# Side-chain replacements in a nanobody directed at coffee R1A-3

## The starting interface

The starting design was a 124-residue nanobody (VHH) directed at late blight resistance protein homolog R1A-3 from Coffea arabica, possibly a single domain of that protein. All structures and binding outcomes here were computed, and none was measured in an assay.

Target: MEGQRWELMEGGFPKLRVLTLTYFKVVEWTETDPDSDDYFLCLQQLNLDSTRILKMMPSCLGRISTLETIEIDHCGDRVKSLVREIEEAQKNYGNVNLEIIID

Starting nanobody: QVQLVESVGGLVQPGDSLRLSCAASGPILRIISMAWFRQVPGKEREFVSHISDRGSTDYADSVEGRFTISRDSAKRTVYLQMNTLAPEDTAAYYCAALVLYLDDDDSETAEFSWGQGTLVTVSS

The predicted pose of the binder on its target:
């Protein structure tokens, strides 16, 4: 389990609207260039279910103007904290309508 | 609806080999990565092996050198060759994949999907 990483590459998902990660056994979810926005051009919804070992999320998630909803379910306190950081970054970026659903 | 179906596992003796397969079906645009996990009853699923869409592989320390992951992109199938099996390898083995597909409204959706699991028993 240790050493499981997913690194986003630029140009990766230009049309993706929904991303759902269930029992996602990745520890570090990162991007190759944290200053780039060329990863999720159309993403509207991020769903995390039972994704409990994740310690890092890509910073670009805080700068996605199309993002409408992040839903997390059974993910634990670390993931909740990561999502709250994304919510704050989104507000600072100007997206004040993002809905966070935590179960 | 993406589905992952593992091959039938089995009961084997210590030192034996077994090959598992997992086929993905459905309206798939791209399989981003495929993986094997295993679960002993009462414990969480643990990582076994991963293969990327470019063929890069990764293994848990406990299986490295004994297990080999491979894939056949034309058949949308991942394999796990398990050599030198020991009783501690007894578990339910699960295939998993990160899959990109078209939703009903032609939007792209990505989902980390799981198979139903297959039991491998190595006698003690």

Numbering is sequential along each chain. The binder's CDR3 lay along a target strand, with Glu108, Ala110 and Phe112 making backbone hydrogen bonds to target Arg17, Val18 and Thr20. Binder Ile32 and Leu98 rested on target Phe13 and Trp6, respectively, while framework Glu44 formed a salt bridge with target Lys25.

Each variant was built on, and compared with, the best design so far, the incumbent. Replaced residues always belong to the binder, and their contact partners to the target.

## CDR3 along the target strand

Variant 1 carried Ala110Gly/Glu111Leu in CDR3, where Ala110 lay against Leu16 and Glu111 grazed Thr20. It was predicted to bind about as strongly as before and was not adopted. Gly110 kept the backbone bonds to Val18 and Thr20 but lost Leu16. New packing, including Leu111 on Thr20, may have compensated.

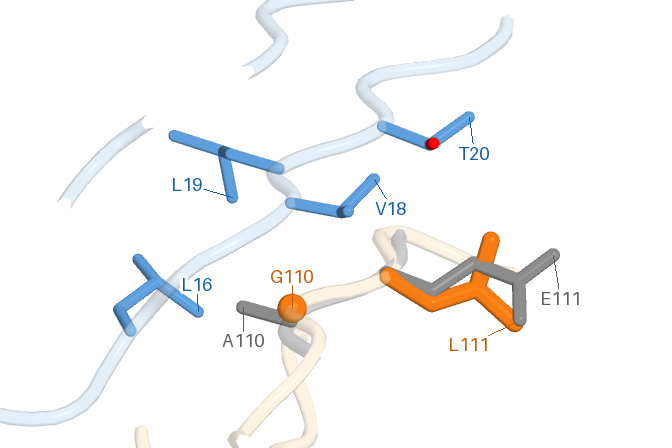
Ala110Gly/Glu111Leu near target Leu16, Val18 and Thr20, with old side chains gray, new ones orange and target residues blue. In every panel, a dashed line is a polar contact in that particular model; a bond that most other predictions lack is treated as absent in the text.

Variant 2, Asp58His/Glu108Tyr/Ala110Ser, altered a CDR2 residue that brushed Gln4 and the CDR3 residues touching Lys15 and Leu16. Against the incumbent, it likely lost on binding by a wide margin. No reliable pose emerged, although a hydroxyl at 110 might suit the nonpolar Leu16 poorly.

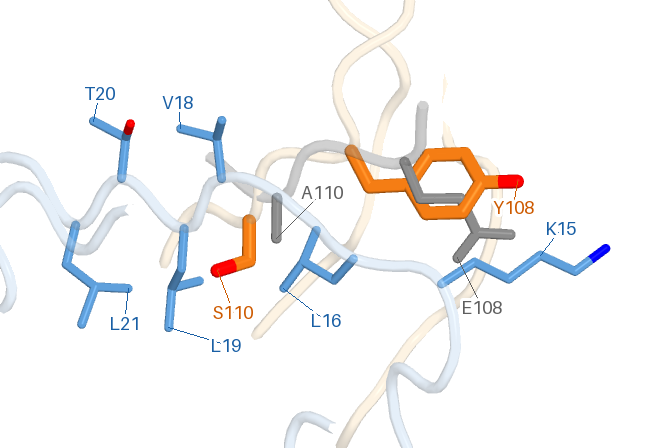
Ala110Ser/Glu108Tyr beside target Lys15, Leu16 and Val18.

Variant 3, Asp58Ser/Leu98Ser/Glu111Lys, changed CDR3 Leu98, which met Trp6, and the residues skimming Gln4 and Thr20. Predicted engagement was severely impaired. The model could not place the binder with confidence; losing a hydrophobic partner for Trp6 was one possible cause.

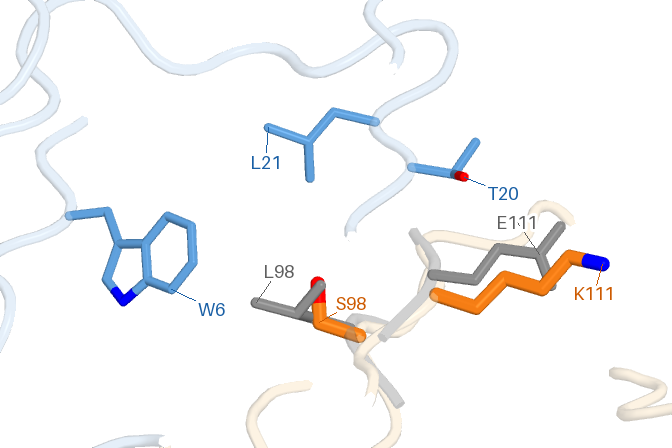
Leu98Ser/Glu111Lys laid onto the earlier design's pose, with target Trp6, Thr20 and Leu21.

Variant 4, Ala110Trp/Phe112Val, replaced the methyl group next to Leu16 and the ring contacting Leu21, Tyr23 and Phe24. The pair was expected to lower affinity sharply. The pose was uncertain, but tryptophan may have crowded the paired backbones while valine underfilled the ring's site.

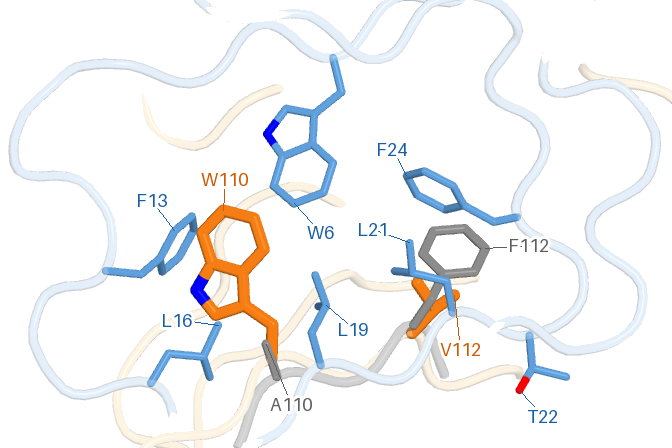
Ala110Trp/Phe112Val superimposed on the earlier design's pose, with target Leu16, Leu21 and Phe24.

Variant 5, Glu108Asp/Glu111Ile, changed the glutamates lying against Lys15 and near Thr20. This binder was predicted to bind far more weakly. Without a dependable pose, the effects of shortening 108 and branching 111 could not be separated.

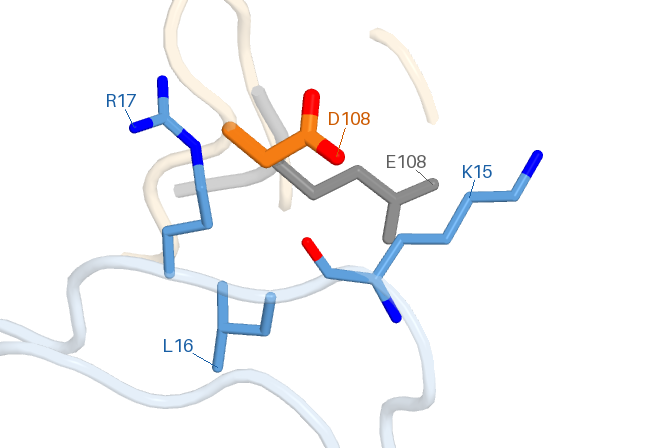
Glu108Asp with target Lys15, Leu16 and Arg17.

## CDR1 and CDR3 around target Met1 and Phe13

Variant 6, Ile32Pro/Glu111Ser, replaced the CDR1 residue resting on Phe13 and the glutamate near Thr20. It likely won on binding and became the incumbent. Both new residues touched those partners only lightly, but binder Leu98 and Leu100 now reached Phe13, and binder Arg30 hydrogen-bonded to the Gly12 backbone. Proline may have reshaped CDR1 to allow this, though its role was not isolated.

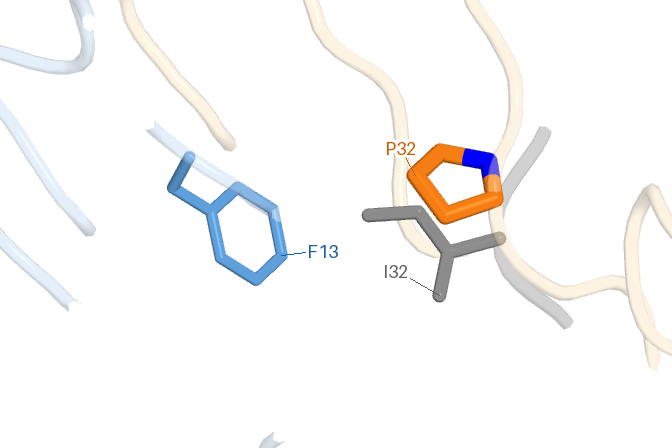
Ile32Pro beside target Phe13.

Variant 7 introduced Glu108Tyr/Ser111Ile, where Glu108 now contacted Lys15 and Leu16, and Ser111 grazed Thr20. Modelled engagement was greatly impaired. No trustworthy pose was obtained, leaving the cause unclear, though each replacement had already appeared in an unfavorable combination.

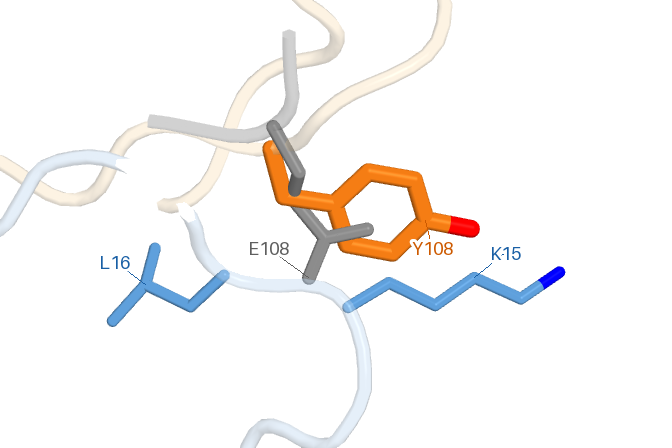
Glu108Tyr beside target Lys15 and Leu16.

Variant 8, Ser33Asp/Ser107Arg, changed a CDR1 serine touching Met1 and a CDR3 serine touching Arg17. The pair was expected to raise affinity and was carried forward. Asp33 hydrogen-bonded to the Met1 backbone, the longer Arg107 spanned Arg17 and Val18, and binder Asp58 gained a bond to the Gly3 backbone. Added contact at both sites plausibly contributed.

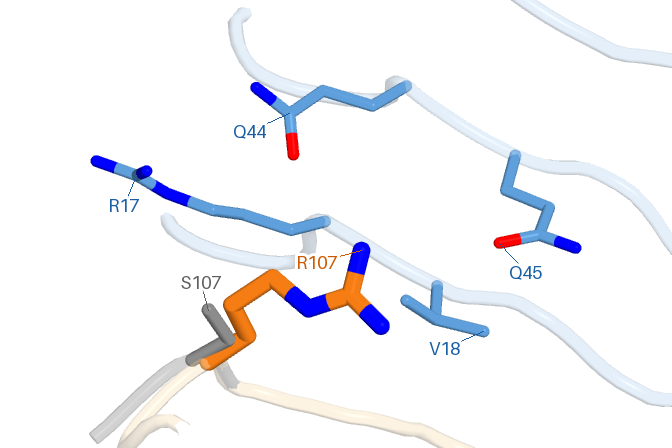
Ser107Arg among target Arg17, Val18, Gln44 and Gln45.

Variant 9 combined Leu98Phe/Leu100Lys/Phe112Tyr. Leu98 had touched Trp6 and Phe13, Leu100 had touched Phe13, and Phe112 had met Met1, Leu21 and Phe24. Predicted binding was about as strong as before, so the incumbent stayed. Phe98 additionally reached Leu19, and Tyr112 lost Met1 but added a backbone bond to Thr22. Lys100 only skimmed Gly12 and Phe13, and binder Arg30 lost its bond, so gains and losses may have cancelled.

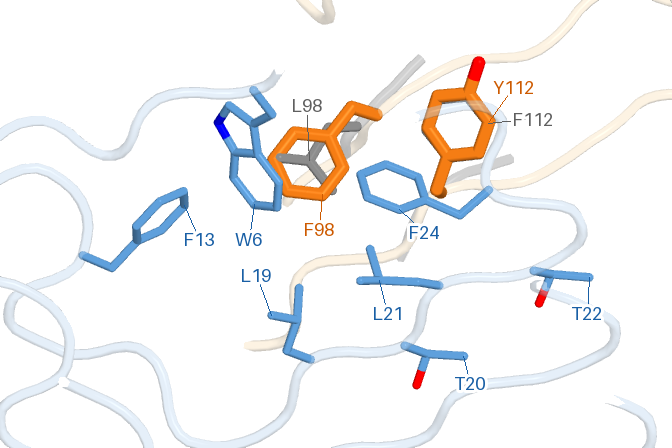
Phe112Tyr/Leu98Phe with target Trp6, Phe13, Leu19, Leu21 and Phe24.

Variant 10, His50Arg/Glu108Tyr, replaced a CDR2 histidine that lay against Met1 and bonded to its backbone, along with the glutamate on Lys15 and Leu16. It likely lost to the incumbent on binding. Arg50 made no lasting contact, and Tyr108 kept its backbone bonds but lost Leu16. Forfeiting the Met1 contact and the acidic charge near Lys15 could each have mattered.

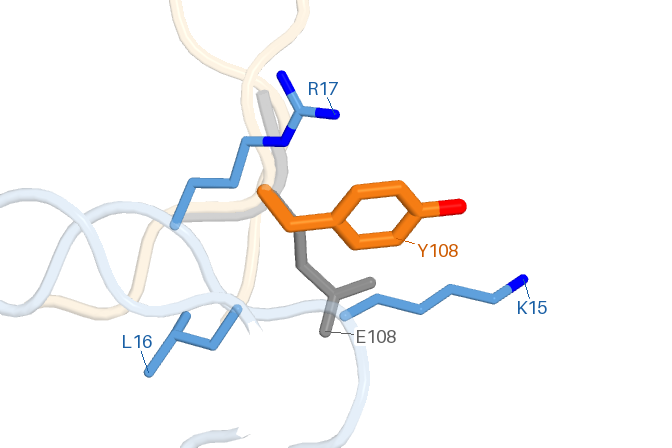
Glu108Tyr with target Lys15, Leu16 and Arg17.

Variant 11, Arg30His/Leu98Pro, replaced the CDR1 arginine bonded to Gly12 and the leucine bridging Trp6 and Phe13. Engagement was predicted to be impaired. His30 found no stable partner, Pro98 retained only Phe13, and binder Asp33 lost its bond to Met1. Proline may have been too compact for this hydrophobic patch.

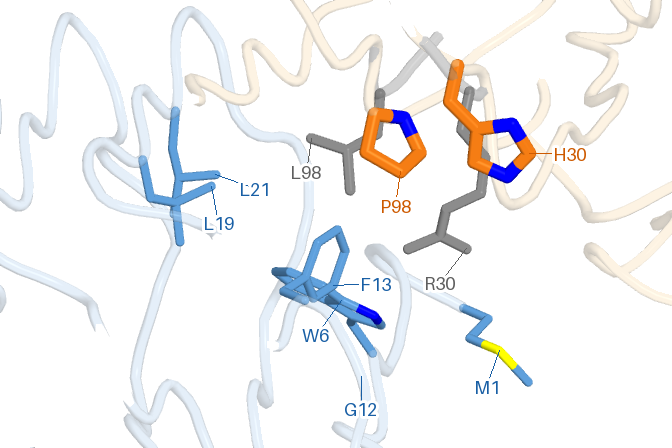
Leu98Pro/Arg30His near target Trp6, Gly12 and Phe13.

Variant 12, Arg30Leu/Leu98Val, altered the same contacts with Gly12, Trp6 and Phe13. It was expected to lower affinity greatly. The binder shifted, Leu30 made no persistent contact, Val98 kept only Phe13, and binder Asp33 and His50 lost their bonds to Met1. A smaller side chain at 98 again seemed a poor fit.

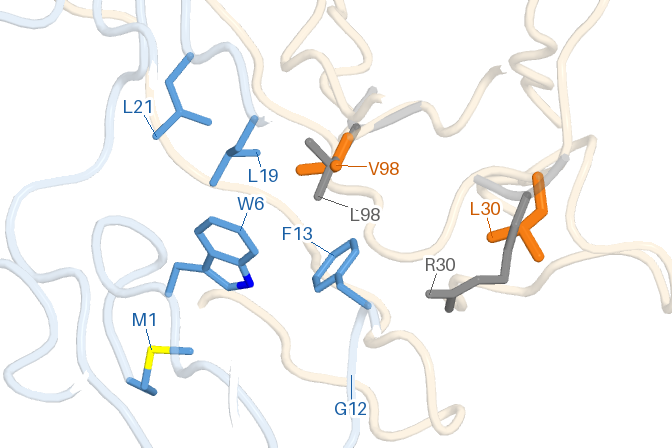
Leu98Val/Arg30Leu near target Met1, Trp6, Gly12 and Phe13.

Variant 13, Asp33Ser/Glu108Asp, reverted the residue bonded to Met1 and shortened the one touching Lys15 and Leu16. This binder was predicted to bind more weakly. Ser33 had no consistent contact, binder His50 lost its Met1 bond, and Asp108 no longer reached Leu16. Since the charge at 108 was retained, length may also have mattered there.

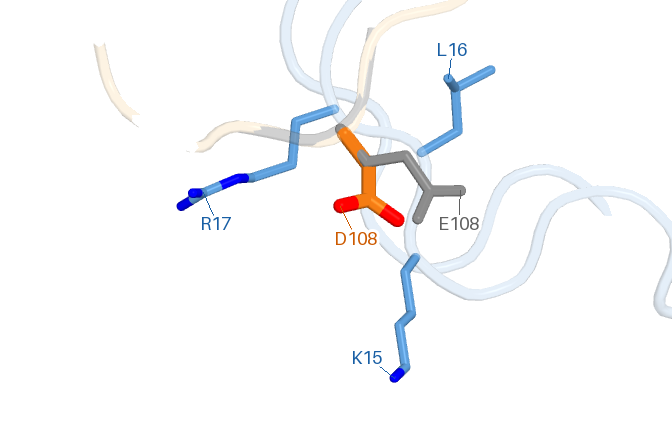
Glu108Asp alongside target Lys15, Leu16 and Arg17.

## CDR3 and the target's hydrophobic face

Variant 14, Glu108Ala/Phe112Val, trimmed the side chain on Lys15 and Leu16 and the ring on Met1, Leu21 and Phe24. It likely lost heavily on binding. No credible pose was found, perhaps because side-chain support was removed at both ends of the paired strand.

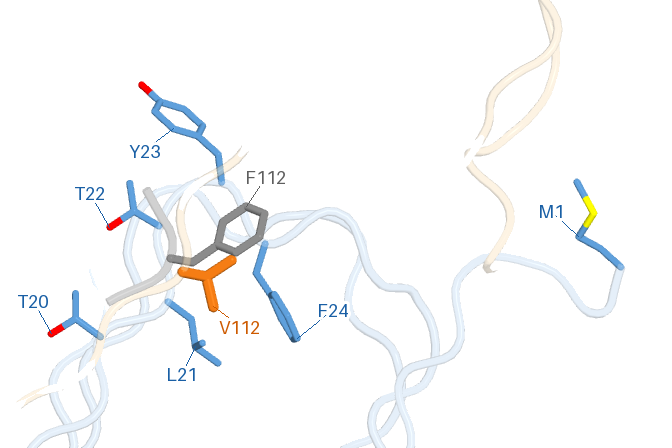
Phe112Val with target Met1, Leu21, Tyr23 and Phe24.

Variant 15, Arg30Leu/Leu98Tyr/Leu100Tyr, replaced the arginine bonded to Gly12 and both leucines on Phe13, of which Leu98 also touched Trp6. Predicted engagement was enhanced, making this the incumbent. The pose shifted, with Tyr98 on Phe13, Tyr100 on Leu16 and Leu30 without a lasting partner. Binder Gln1 gained hydrogen bonds to Thr22 and Asp49, while binder Asp33 lost its Met1 bond. Because Arg30Leu also occurred in variant 12, the tyrosines probably made the difference, perhaps by covering hydrophobic surface with broad rings.

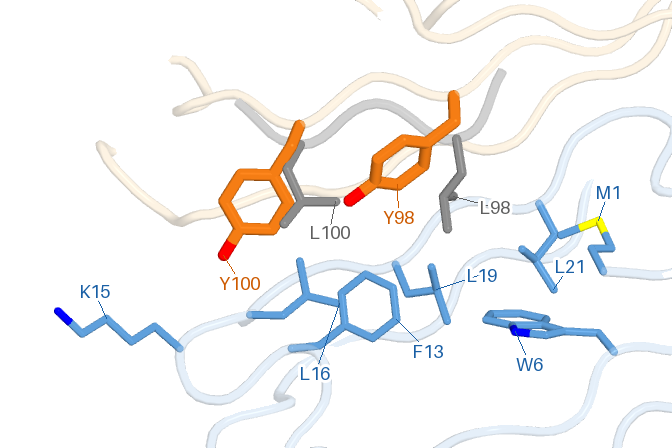
Leu98Tyr/Leu100Tyr near target Trp6, Phe13 and Leu16.

Variant 16, Ala110Tyr/Ser113Gln, enlarged the CDR3 residues lying against Leu16 and brushing Thr22. The pair was expected to lower affinity steeply. The pose was unresolved, but as with tryptophan, a ring at 110 may have obstructed backbone pairing.

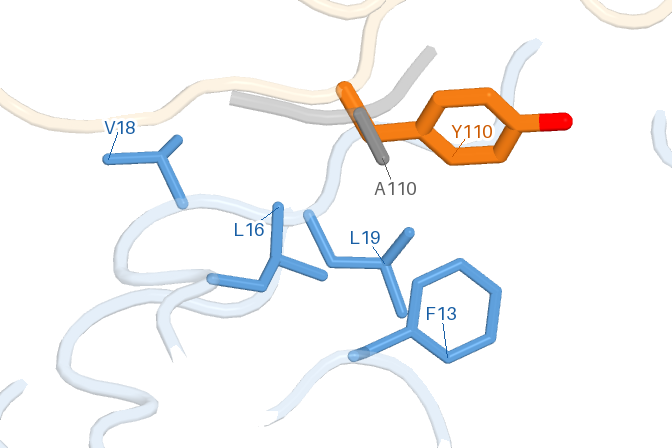
Ala110Tyr among target Phe13, Leu16, Val18 and Leu19.

Variant 17 carried Arg107Ser/Ser111Asp/Phe112Ile. Arg107 had touched Arg17 and Val18 and bonded to Gln45, Ser111 had grazed Thr20, and Phe112 had nestled among Met1, Trp6, Phe13, Leu19, Leu21 and Phe24. Binding was predicted to be far weaker. The binder could not be positioned reliably, consistent with the other variants lacking a ring at 112.

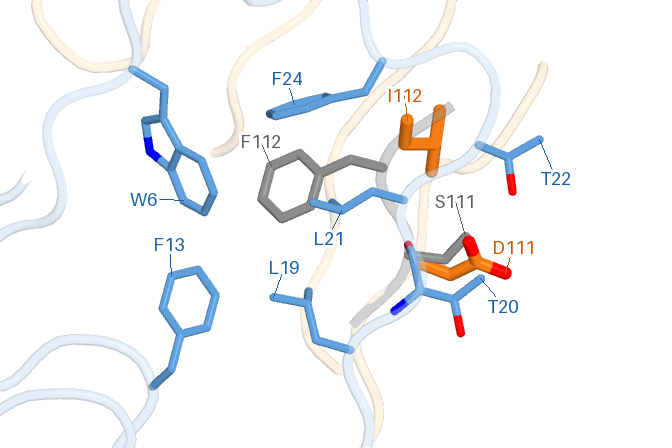
Phe112Ile/Ser111Asp with target Trp6, Leu19, Thr20, Leu21 and Phe24.

## The resulting interface

Variant 15 was the best design overall, carrying Arg30Leu/Ile32Pro/Ser33Asp/Leu98Tyr/Leu100Tyr/Ser107Arg/Glu111Ser. It was predicted to bind far better than the start, with a confidently modelled interface.

Final nanobody: QVQLVESVGGLVQPGDSLRLSCAASGPILLIPDMAWFRQVPGKEREFVSHISDRGSTDYADSVEGRFTISRDSAKRTVYLQMNTLAPEDTAAYYCAAYVYYLDDDDRETASFSWGQGTLVTVSS

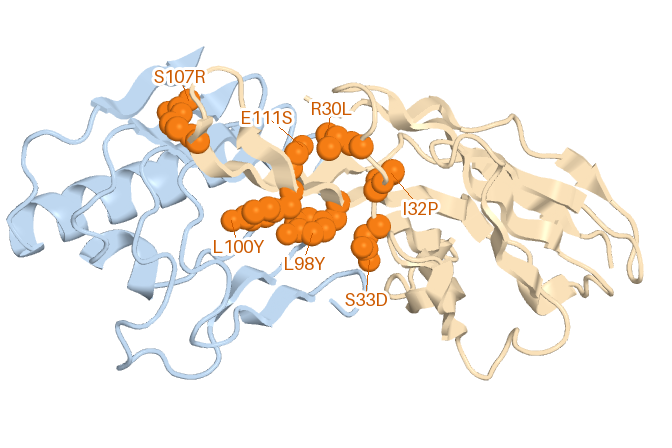
The final complex, with the target pale blue, the binder pale orange and side chains differing from the start as orange spheres.

Although no replacement was tested alone, the predictions favored a CDR3 whose residues 108, 110 and 112 paired with the target backbone between Arg17 and Thr22. They favored an aromatic residue at 112 for the hydrophobic cluster, alanine or glycine at 110, and glutamate at 108 beside target Lys15. Tyrosines at 98 and 100 suited target Phe13 and Leu16, and arginine at 107 reached target Gln45. The framework completed the interface, with Trp114 against target Tyr23 and Phe24, Gln1 bonded to target Thr22 and Asp49, and Glu44 forming a salt bridge with target Arg5.

The predictions disfavored combinations with valine or isoleucine at 112, serine or a large ring at 110, a side chain smaller than leucine at 98, or any tested substitute for Glu108. At 111, serine and leucine were tolerated, whereas isoleucine, lysine and aspartate appeared only in variants predicted to bind far more weakly.